Student: The target is 2-amino-4-hydroxy-6-hydroxymethyldihydropteridine pyrophosphokinase from Desulfovibrionaceae, and the binder is a 64-residue minibinder.
Target sequence: MTEAFICLGSNLGNPEQNLTDALERIENEEGIRIKTLSSVYFTEPQNVKEQPWFANRVACLECDEHLSATELLKILLRIEIELGRDRSGAAVRFGPRMIDLDILFFGQDVVTSELLTLPHPRMTERAFVLVPLAEIASDMALPGKKILVREALNALSYRVDGQKIWQDE
Starting binder: MSEEIEEIKEIFRKFVKKYGDDPDYDMLIRALKVFLEIDDEKFLEYIVEQFIEELIEALEKVNQ
No experiment has tested any of this: the structures and the effects of every replacement are computed predictions. The first mutant is Glu37Gln + Asp40Thr. The binder's Glu37, on helix 2, lies against the target's Leu115 with the like-charged Glu114 close by. Asp40, in the loop after that helix, forms a salt bridge with the target's Lys74. What happens?

Tutor: The pair is predicted to be damaging, so the starting design remains the current lead. The model gives no reliable placement for the mutant, so its new contacts can't be read. One likely factor is that threonine has no charge to offer Lys74, but the two replacements were made together and the blame can't be divided.

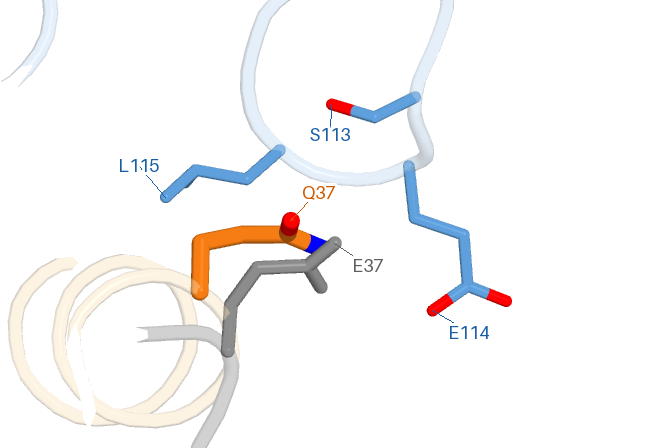
Close-up of Glu37Gln, with the old side chain in gray, the new one in orange and the target's Ser113, Glu114 and Leu115 in blue. In every panel, a dashed line is a polar contact in that particular model; a bond that most other predictions lack is treated as absent in the text.

Student: Next is Ala31Val + Val34Thr + Gln50Ala + Glu54Asp. On helix 2, Ala31 only grazes the target's Leu77 and Ile81, while Val34 sits against Leu77 and Leu115. On helix 3, Gln50 touches Ile81 and hydrogen-bonds to Arg85 through its backbone. Glu54 pairs with Arg85 and rests on Phe94. Does the group help?

Tutor: No, the modelled interface deteriorates, and the current lead stays. Again the predicted pose is too uncertain to show what replaced the old contacts. Threonine is more polar than valine, which probably suits the greasy Leu77 and Leu115 less well, though any of the four could be responsible.

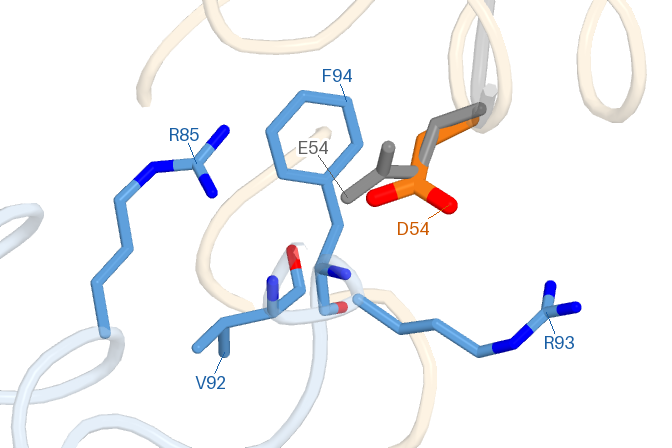
Close-up of Glu54Asp, with the target's Arg85, Val92, Arg93 and Phe94.

Student: Now a single replacement, Tyr25Ile. Tyr25 is in the loop just before helix 2, with its ring against the target's Phe94. Does losing the ring matter?

Tutor: It is predicted to be tolerated, with essentially no change, so it isn't carried forward. Ile25 makes only slight contact with the target's Gly95, and the binder's Phe51 also loses its contact with Arg85. The smaller side chain plausibly explains the lost Phe94 contact, which seems to count for little in the prediction.

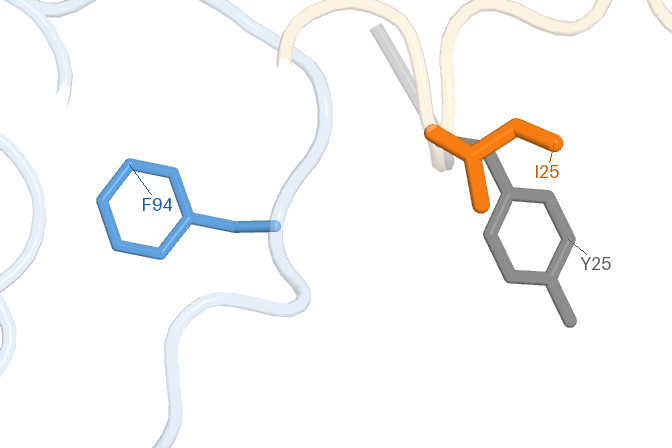
Close-up of Tyr25Ile beside the target's Phe94.

Student: What about Phe51Gln? Phe51 is on helix 3, against the target's Ile81 and Arg85.

Tutor: This one is predicted to be severely damaging, and the current lead is kept. The model no longer settles on a trustworthy pose. Since this is the only replacement, the loss belongs to position 51. Glutamine is polar where phenylalanine was greasy and aromatic, a likely poor match for Ile81.

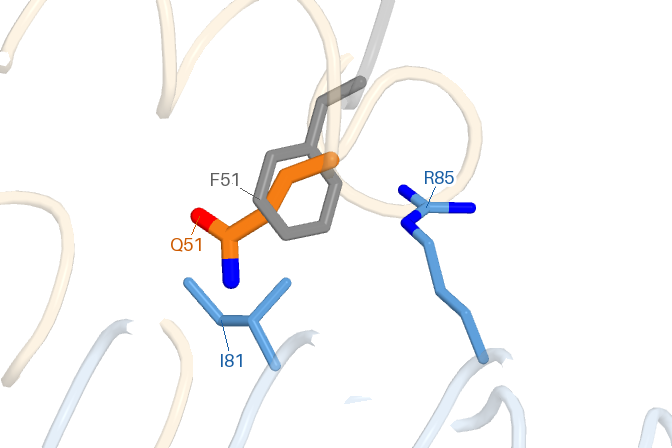
Close-up of Phe51Gln, with the target's Ile81 and Arg85.

Student: Then Phe43Leu, near the start of helix 3. Phe43 covers the target's Lys74 and Leu77. Is a smaller greasy residue enough?

Tutor: Just about: the predicted effect is neutral, and the current lead doesn't change. Leu43 keeps Lys74 but gives up Leu77, as its smaller size might suggest. Elsewhere, the binder's Asp26 gains contacts with Pro96 and Arg97, including a hydrogen bond to Arg97's backbone.

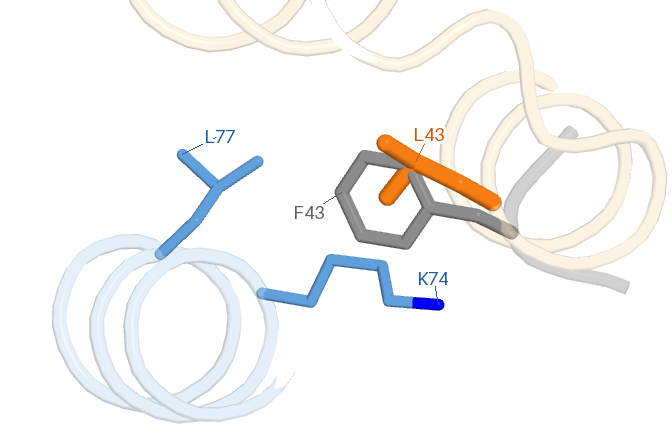
Close-up of Phe43Leu, with the target's Lys74 and Leu77.

Student: The next mutant is Asp24Lys + Asp26Gln + Phe43Trp + Glu57Leu. Asp24, in the loop before helix 2, scarcely meets the target's Phe94 and Gly95. Asp26, at the start of helix 2, has a salt bridge with Arg97. Phe43 covers Lys74 and Leu77, and Glu57, late in helix 3, pairs with Arg93 and touches Phe94. What is the net result?

Tutor: Close to zero: the group is tolerated but not adopted. Lys24 now lies on Phe94, Gln26 still touches Arg97 without a salt bridge, and Trp43 keeps both of Phe43's contacts. Leu57 has no lasting contact with the target. Nearby, Val34 trades Leu77 for Lys74, while Ile38 loses Lys74 and Phe51 loses Arg85. Gains and losses may offset each other, but the individual effects are hidden.

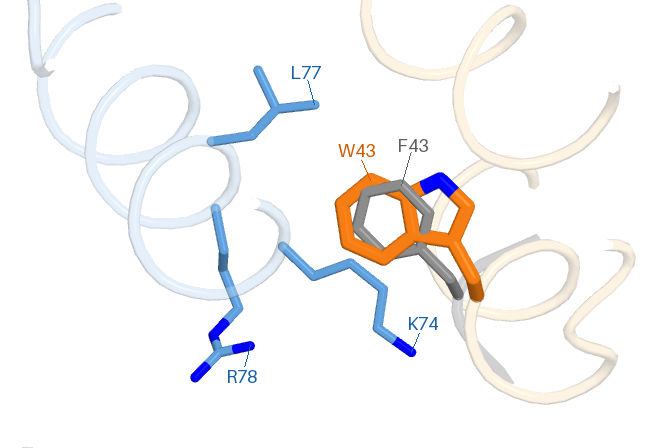
Close-up of Phe43Trp, with the target's Lys74, Leu77 and Arg78.

Student: Consider Met27Tyr + Val34Ile, both on helix 2. Met27 touches the target's Ile81, Gly84 and Arg97, and Val34 touches Leu77 and Leu115. Does adding bulk here pay?

Tutor: It does: the mutant is predicted to bind more tightly and becomes the current lead. Tyr27 reaches Leu77, Ile81, Val92 and Arg97, while Ile34 meets Leu73, Lys74 and Leu115. Gln50 gains a side-chain hydrogen bond to Arg85. Some contacts go: Tyr25 with Phe94, Arg30 with Arg97, and Phe43 with Leu77. The larger side chains probably cover more of the greasy surface, though the two can't be ranked.

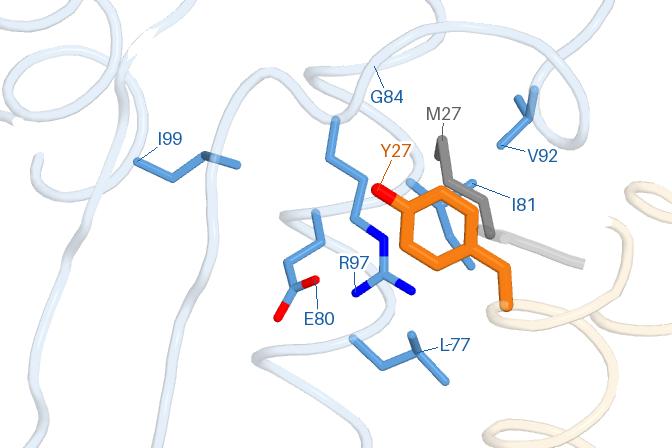
Close-up of Met27Tyr, with the target's Leu77, Glu80, Ile81, Gly84, Val92, Arg97 and Ile99.

Student: On that lead, Ile38Leu changes only the branching of a greasy side chain. Ile38, toward the end of helix 2, lies on the target's Thr70 and Lys74. Can so small a change register?

Tutor: Yes, the modelled interaction gets stronger, and Leu38 joins the current lead. Yet Leu38 touches the same two residues, Thr70 and Lys74, so the contacts don't explain the gain.

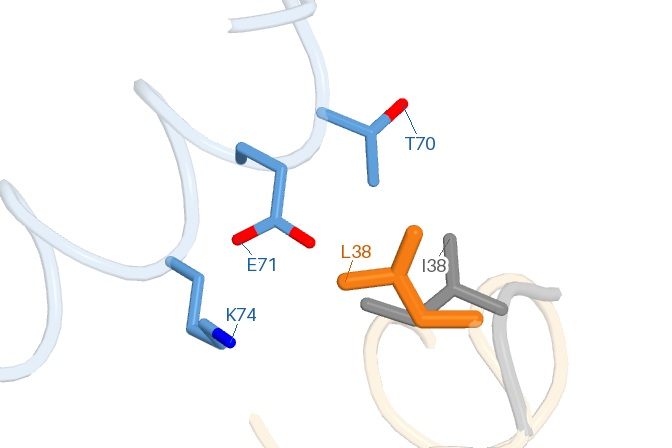
Close-up of Ile38Leu, with the target's Thr70, Glu71 and Lys74.

Student: Now Glu54Asp + Glu57Gly on helix 3. In the current lead, Glu54 rests against the target's Arg93, and Glu57 has a salt bridge with the same arginine. What does the pair do?

Tutor: The predicted effect is negative, and the lead stands. Asp54 keeps touching Arg93 and even forms a salt bridge with it, but Gly57 has no lasting contact. Losing the charge at 57 may contribute. Still, Leu57 also lacked that charge and came at no net cost within its group, so this isn't a firm rule.

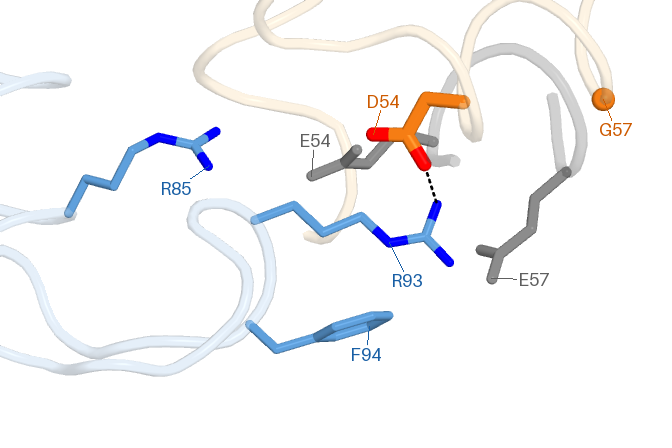
Close-up of Glu54Asp and Glu57Gly, with the target's Arg85, Arg93 and Phe94.

Student: Phe43Leu returns, this time with Glu57Lys. Phe43 now touches only the target's Lys74, and Glu57 still pairs with Arg93. Is the outcome again neutral?

Tutor: Far from it: the mutant is predicted to bind much more weakly, and the lead is unchanged. No dependable pose emerges, so the new contacts are unknown. Lys57 would set a positive charge near the positive Arg93, a plausible cause, especially as Phe43Leu alone was neutral on the starting design. Leu43 hasn't been tested alone on this lead, however.

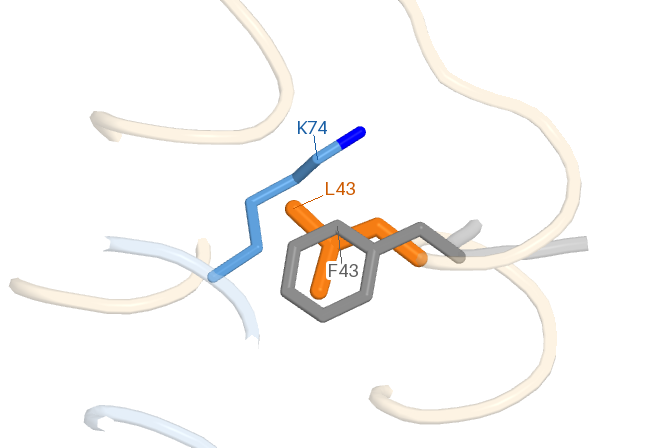
Close-up of Phe43Leu beside the target's Lys74.

Student: Leu38Tyr + Asp40Tyr puts two aromatics near the end of helix 2. Leu38 covers the target's Thr70 and Lys74. Asp40 bonds to Lys74 through a salt bridge, though the like-charged Glu71 is close. Do the rings fit?

Tutor: The model suggests not. The modelled interface deteriorates sharply, its pose is unreliable, and the lead is kept. Tyr40 would lack the negative charge that pairs with Lys74, a likely part of the loss, but the share due to Tyr38 is unknown.

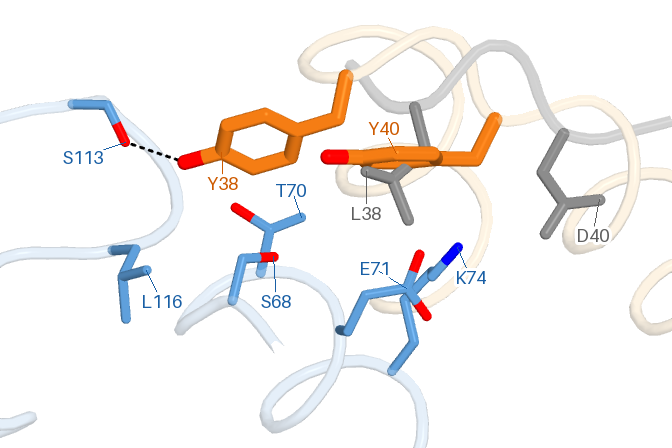
Close-up of Leu38Tyr and Asp40Tyr, with the target's Ser68, Thr70, Glu71, Lys74, Ser113 and Leu116.

Student: Next comes Tyr27Met + Lys33Arg + Leu38Ile + Gln50Lys, which reverses two earlier replacements. Tyr27 touches the target's Leu77, Ile81 and Arg97; Lys33, on helix 2, brushes Glu114 and Leu115; Leu38 lies on Thr70 and Lys74. Gln50 hydrogen-bonds to Arg85 through both backbone and side chain. What follows?

Tutor: The group is predicted to be highly damaging, and the lead holds. The binder shifts on the target. Met27 loses Leu77 but touches Glu80, Ile81 and Arg97, with a backbone-to-backbone hydrogen bond to Gly95. Arg33 still only brushes Leu115, and Ile38 adds Leu115 to its old contacts. Tyr25 regains Phe94, while Glu37 loses Thr70. Lys50 keeps just the backbone bond to Arg85, and its positive charge near that arginine is one possible problem among four changes.

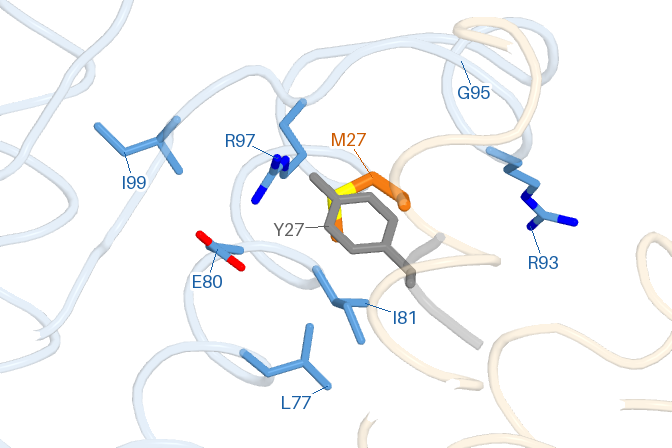
Close-up of Tyr27Met, with the target's Leu77, Glu80, Ile81, Arg93, Gly95, Arg97 and Ile99.

Student: Asp26Tyr + Glu37Met + Phe43His + Glu54Leu removes three acids. Asp26 has its salt bridge with the target's Arg97, Glu37 hydrogen-bonds to Thr70 and touches Leu115, Phe43 covers Lys74, and Glu54 rests on Arg93. Can the interface absorb that?

Tutor: Apparently not: it is predicted to bind far more weakly, so nothing is carried forward. The pose is too doubtful to list new contacts. Removing negative charge opposite Arg97 and Arg93 is a reasonable suspect, but four simultaneous replacements leave no single culprit.

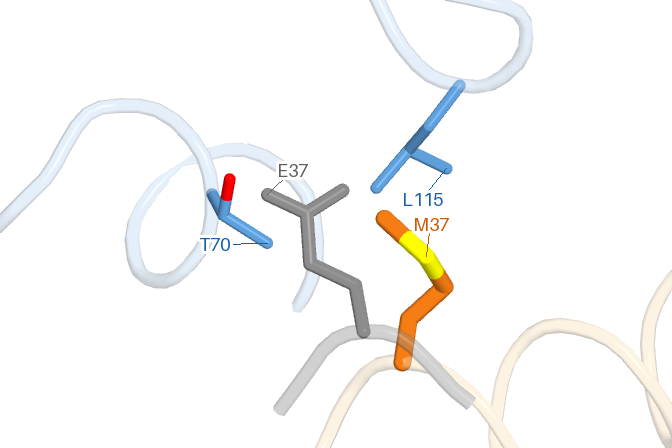
Close-up of Glu37Met, laid onto the earlier design's pose, with the target's Thr70 and Leu115.

Student: Phe43Tyr + Phe51Tyr keeps both rings on helix 3 and adds a hydroxyl to each. Phe43 touches the target's Lys74 and Phe51 touches Ile81. Is that gentler?

Tutor: Not in the prediction, which is strongly negative; the lead remains. Once more there is no trustworthy pose. A polar hydroxyl near greasy Ile81 may be unwelcome, in line with the failure of Gln51, but neither tyrosine was tried alone.

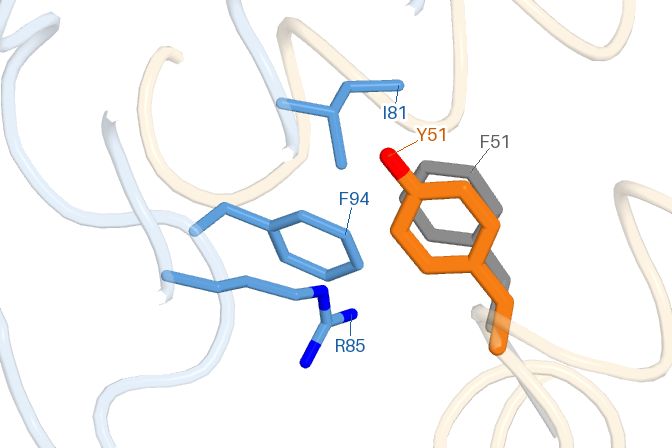
Close-up of Phe51Tyr, with the target's Ile81, Arg85 and Phe94.

Student: Asp26Glu simply lengthens an acid. Asp26 both touches the target's Arg97 and forms a salt bridge with it. Does the length matter?

Tutor: Hardly: the replacement is tolerated with no real change, and the lead keeps Asp26. Glu26 retains the salt bridge but loses the closer packing against Arg97. The preserved negative charge probably explains why so little changes.

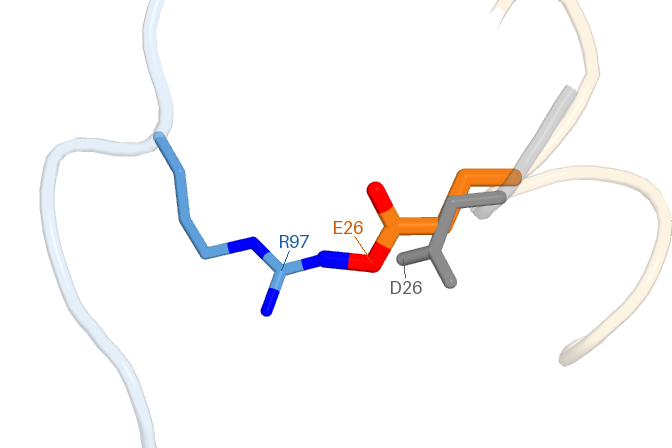
Close-up of Asp26Glu beside the target's Arg97.

Student: What of Ala31Asp, in the middle of helix 2? Ala31 makes only marginal contact with the target's Leu77.

Tutor: It is predicted to be very damaging, and the lead survives. Asp31 does form a salt bridge with Arg97, but the binder shifts and Asp26 loses its own. Tyr27 gives up Leu77 and Ile81 for Gly95 and Pro96, and Tyr25 regains Phe94. The likely lesson is that a charge beside greasy Leu77 costs more than the new salt bridge returns.

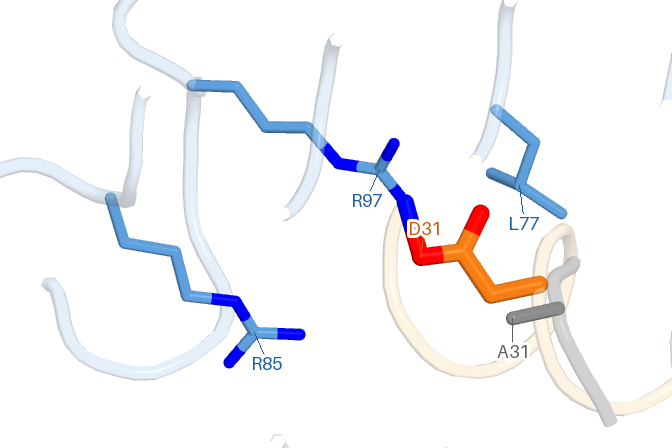
Close-up of Ala31Asp, with the old binder laid onto the new pose and the target's Leu77, Arg85 and Arg97.

Student: Phe15Ile + Tyr46Phe pairs a distant site with a contact site. Phe15, on helix 1, doesn't touch the target; Tyr46, on helix 3, lies on Arg78. Which way does it go?

Tutor: Upward: the modelled interface improves, and both replacements enter the current lead. Phe46 touches Ile81 and Glu82 as well as Arg78, and Gln50 gains contact with Ile81. Ile15 still touches nothing on the target. Losing the polar hydroxyl probably suits Ile81, though Phe15Ile could share the credit.

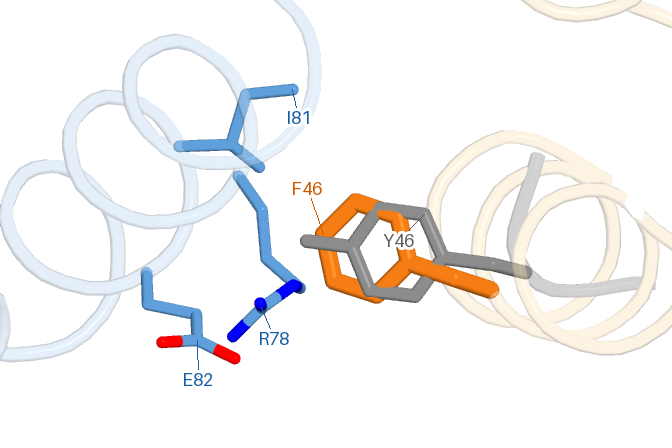
Close-up of Tyr46Phe, with the target's Arg78, Ile81 and Glu82.

Student: Then Ile5Val + Asp24Arg + Glu41Pro + Leu59Thr. Only Asp24, in the loop before helix 2, comes near the target, just grazing Arg93. Ile5 is on helix 1, Glu41 opens helix 3 and Leu59 is near its end. What do they do together?

Tutor: Together they are predicted to be advantageous, and the mutant becomes the current lead. Arg24 lies on Phe94, and the unchanged Lys33 gains contact with Leu115. Arginine's longer side chain plausibly helps it reach Phe94. Val5, Pro41 and Thr59 touch nothing on the target, so whether they help through the binder's own fold remains open.

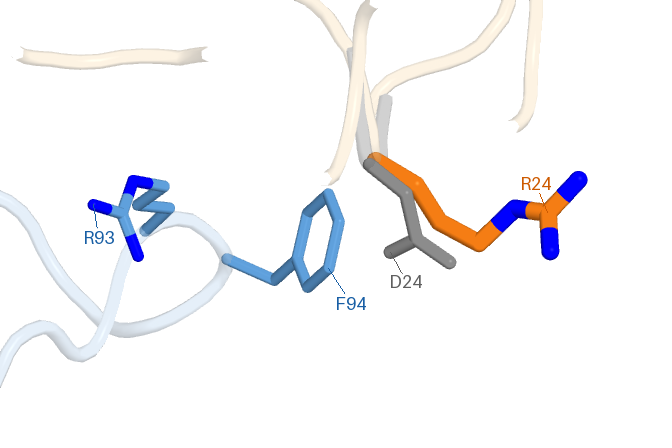
Close-up of Asp24Arg, with the target's Arg93 and Phe94.

Student: So which design finishes best?

Tutor: This last lead does, and it is predicted to bind far more tightly than the starting design.
Final binder: MSEEVEEIKEIFRKIVKKYGDDPRYDYLIRALKIFLELDDPKFLEFIVEQFIEELIEATEKVNQ

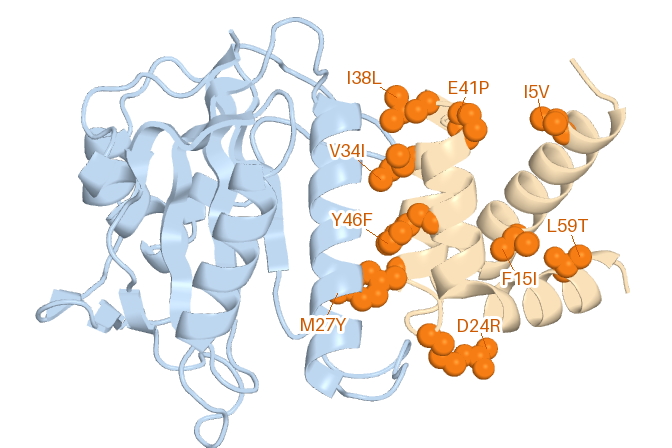
The whole final complex, with the target in pale blue, the binder in pale orange and the side chains that differ from the start as orange spheres.

Student: What does this target want from a binder?

Tutor: The predictions favor a greasy strip flanked by well-placed charges. On helix 2, position 27 favors a large aromatic such as tyrosine over the target's Leu77 and Ile81, and position 34 a branched greasy residue such as isoleucine near Leu73, Leu77 and Leu115. The evidence for both comes from combined replacements. Leucine at 38 has support of its own. Position 31 should stay small and uncharged, since aspartate there fails alone.

On helix 3, phenylalanine at 51 is the clearest requirement: glutamine alone is severely damaging, and tyrosine fails as part of a pair. Phenylalanine also looks good at 46, against Arg78, Ile81 and Glu82. Position 43 is more forgiving, as leucine alone was neutral on the starting design, but later changes there all fell within losing groups.

Student: And the charges?

Tutor: An acid at 26 suits Arg97, and aspartate or glutamate will do. Asp40 pairs with Lys74, Glu54 with Arg93, and Arg30 with Glu80; the first two were replaced only in groups, and Arg30 never was. Gln50, bonded to Arg85, and Glu37, bonded to Thr70, are also sensible to keep, with the same caution about groups. At 24, a long basic residue can lie on Phe94. Avoid polar groups against Ile81, and be wary of adding positive charge near Arg85 or Arg93, where lysine appeared only in losing combinations.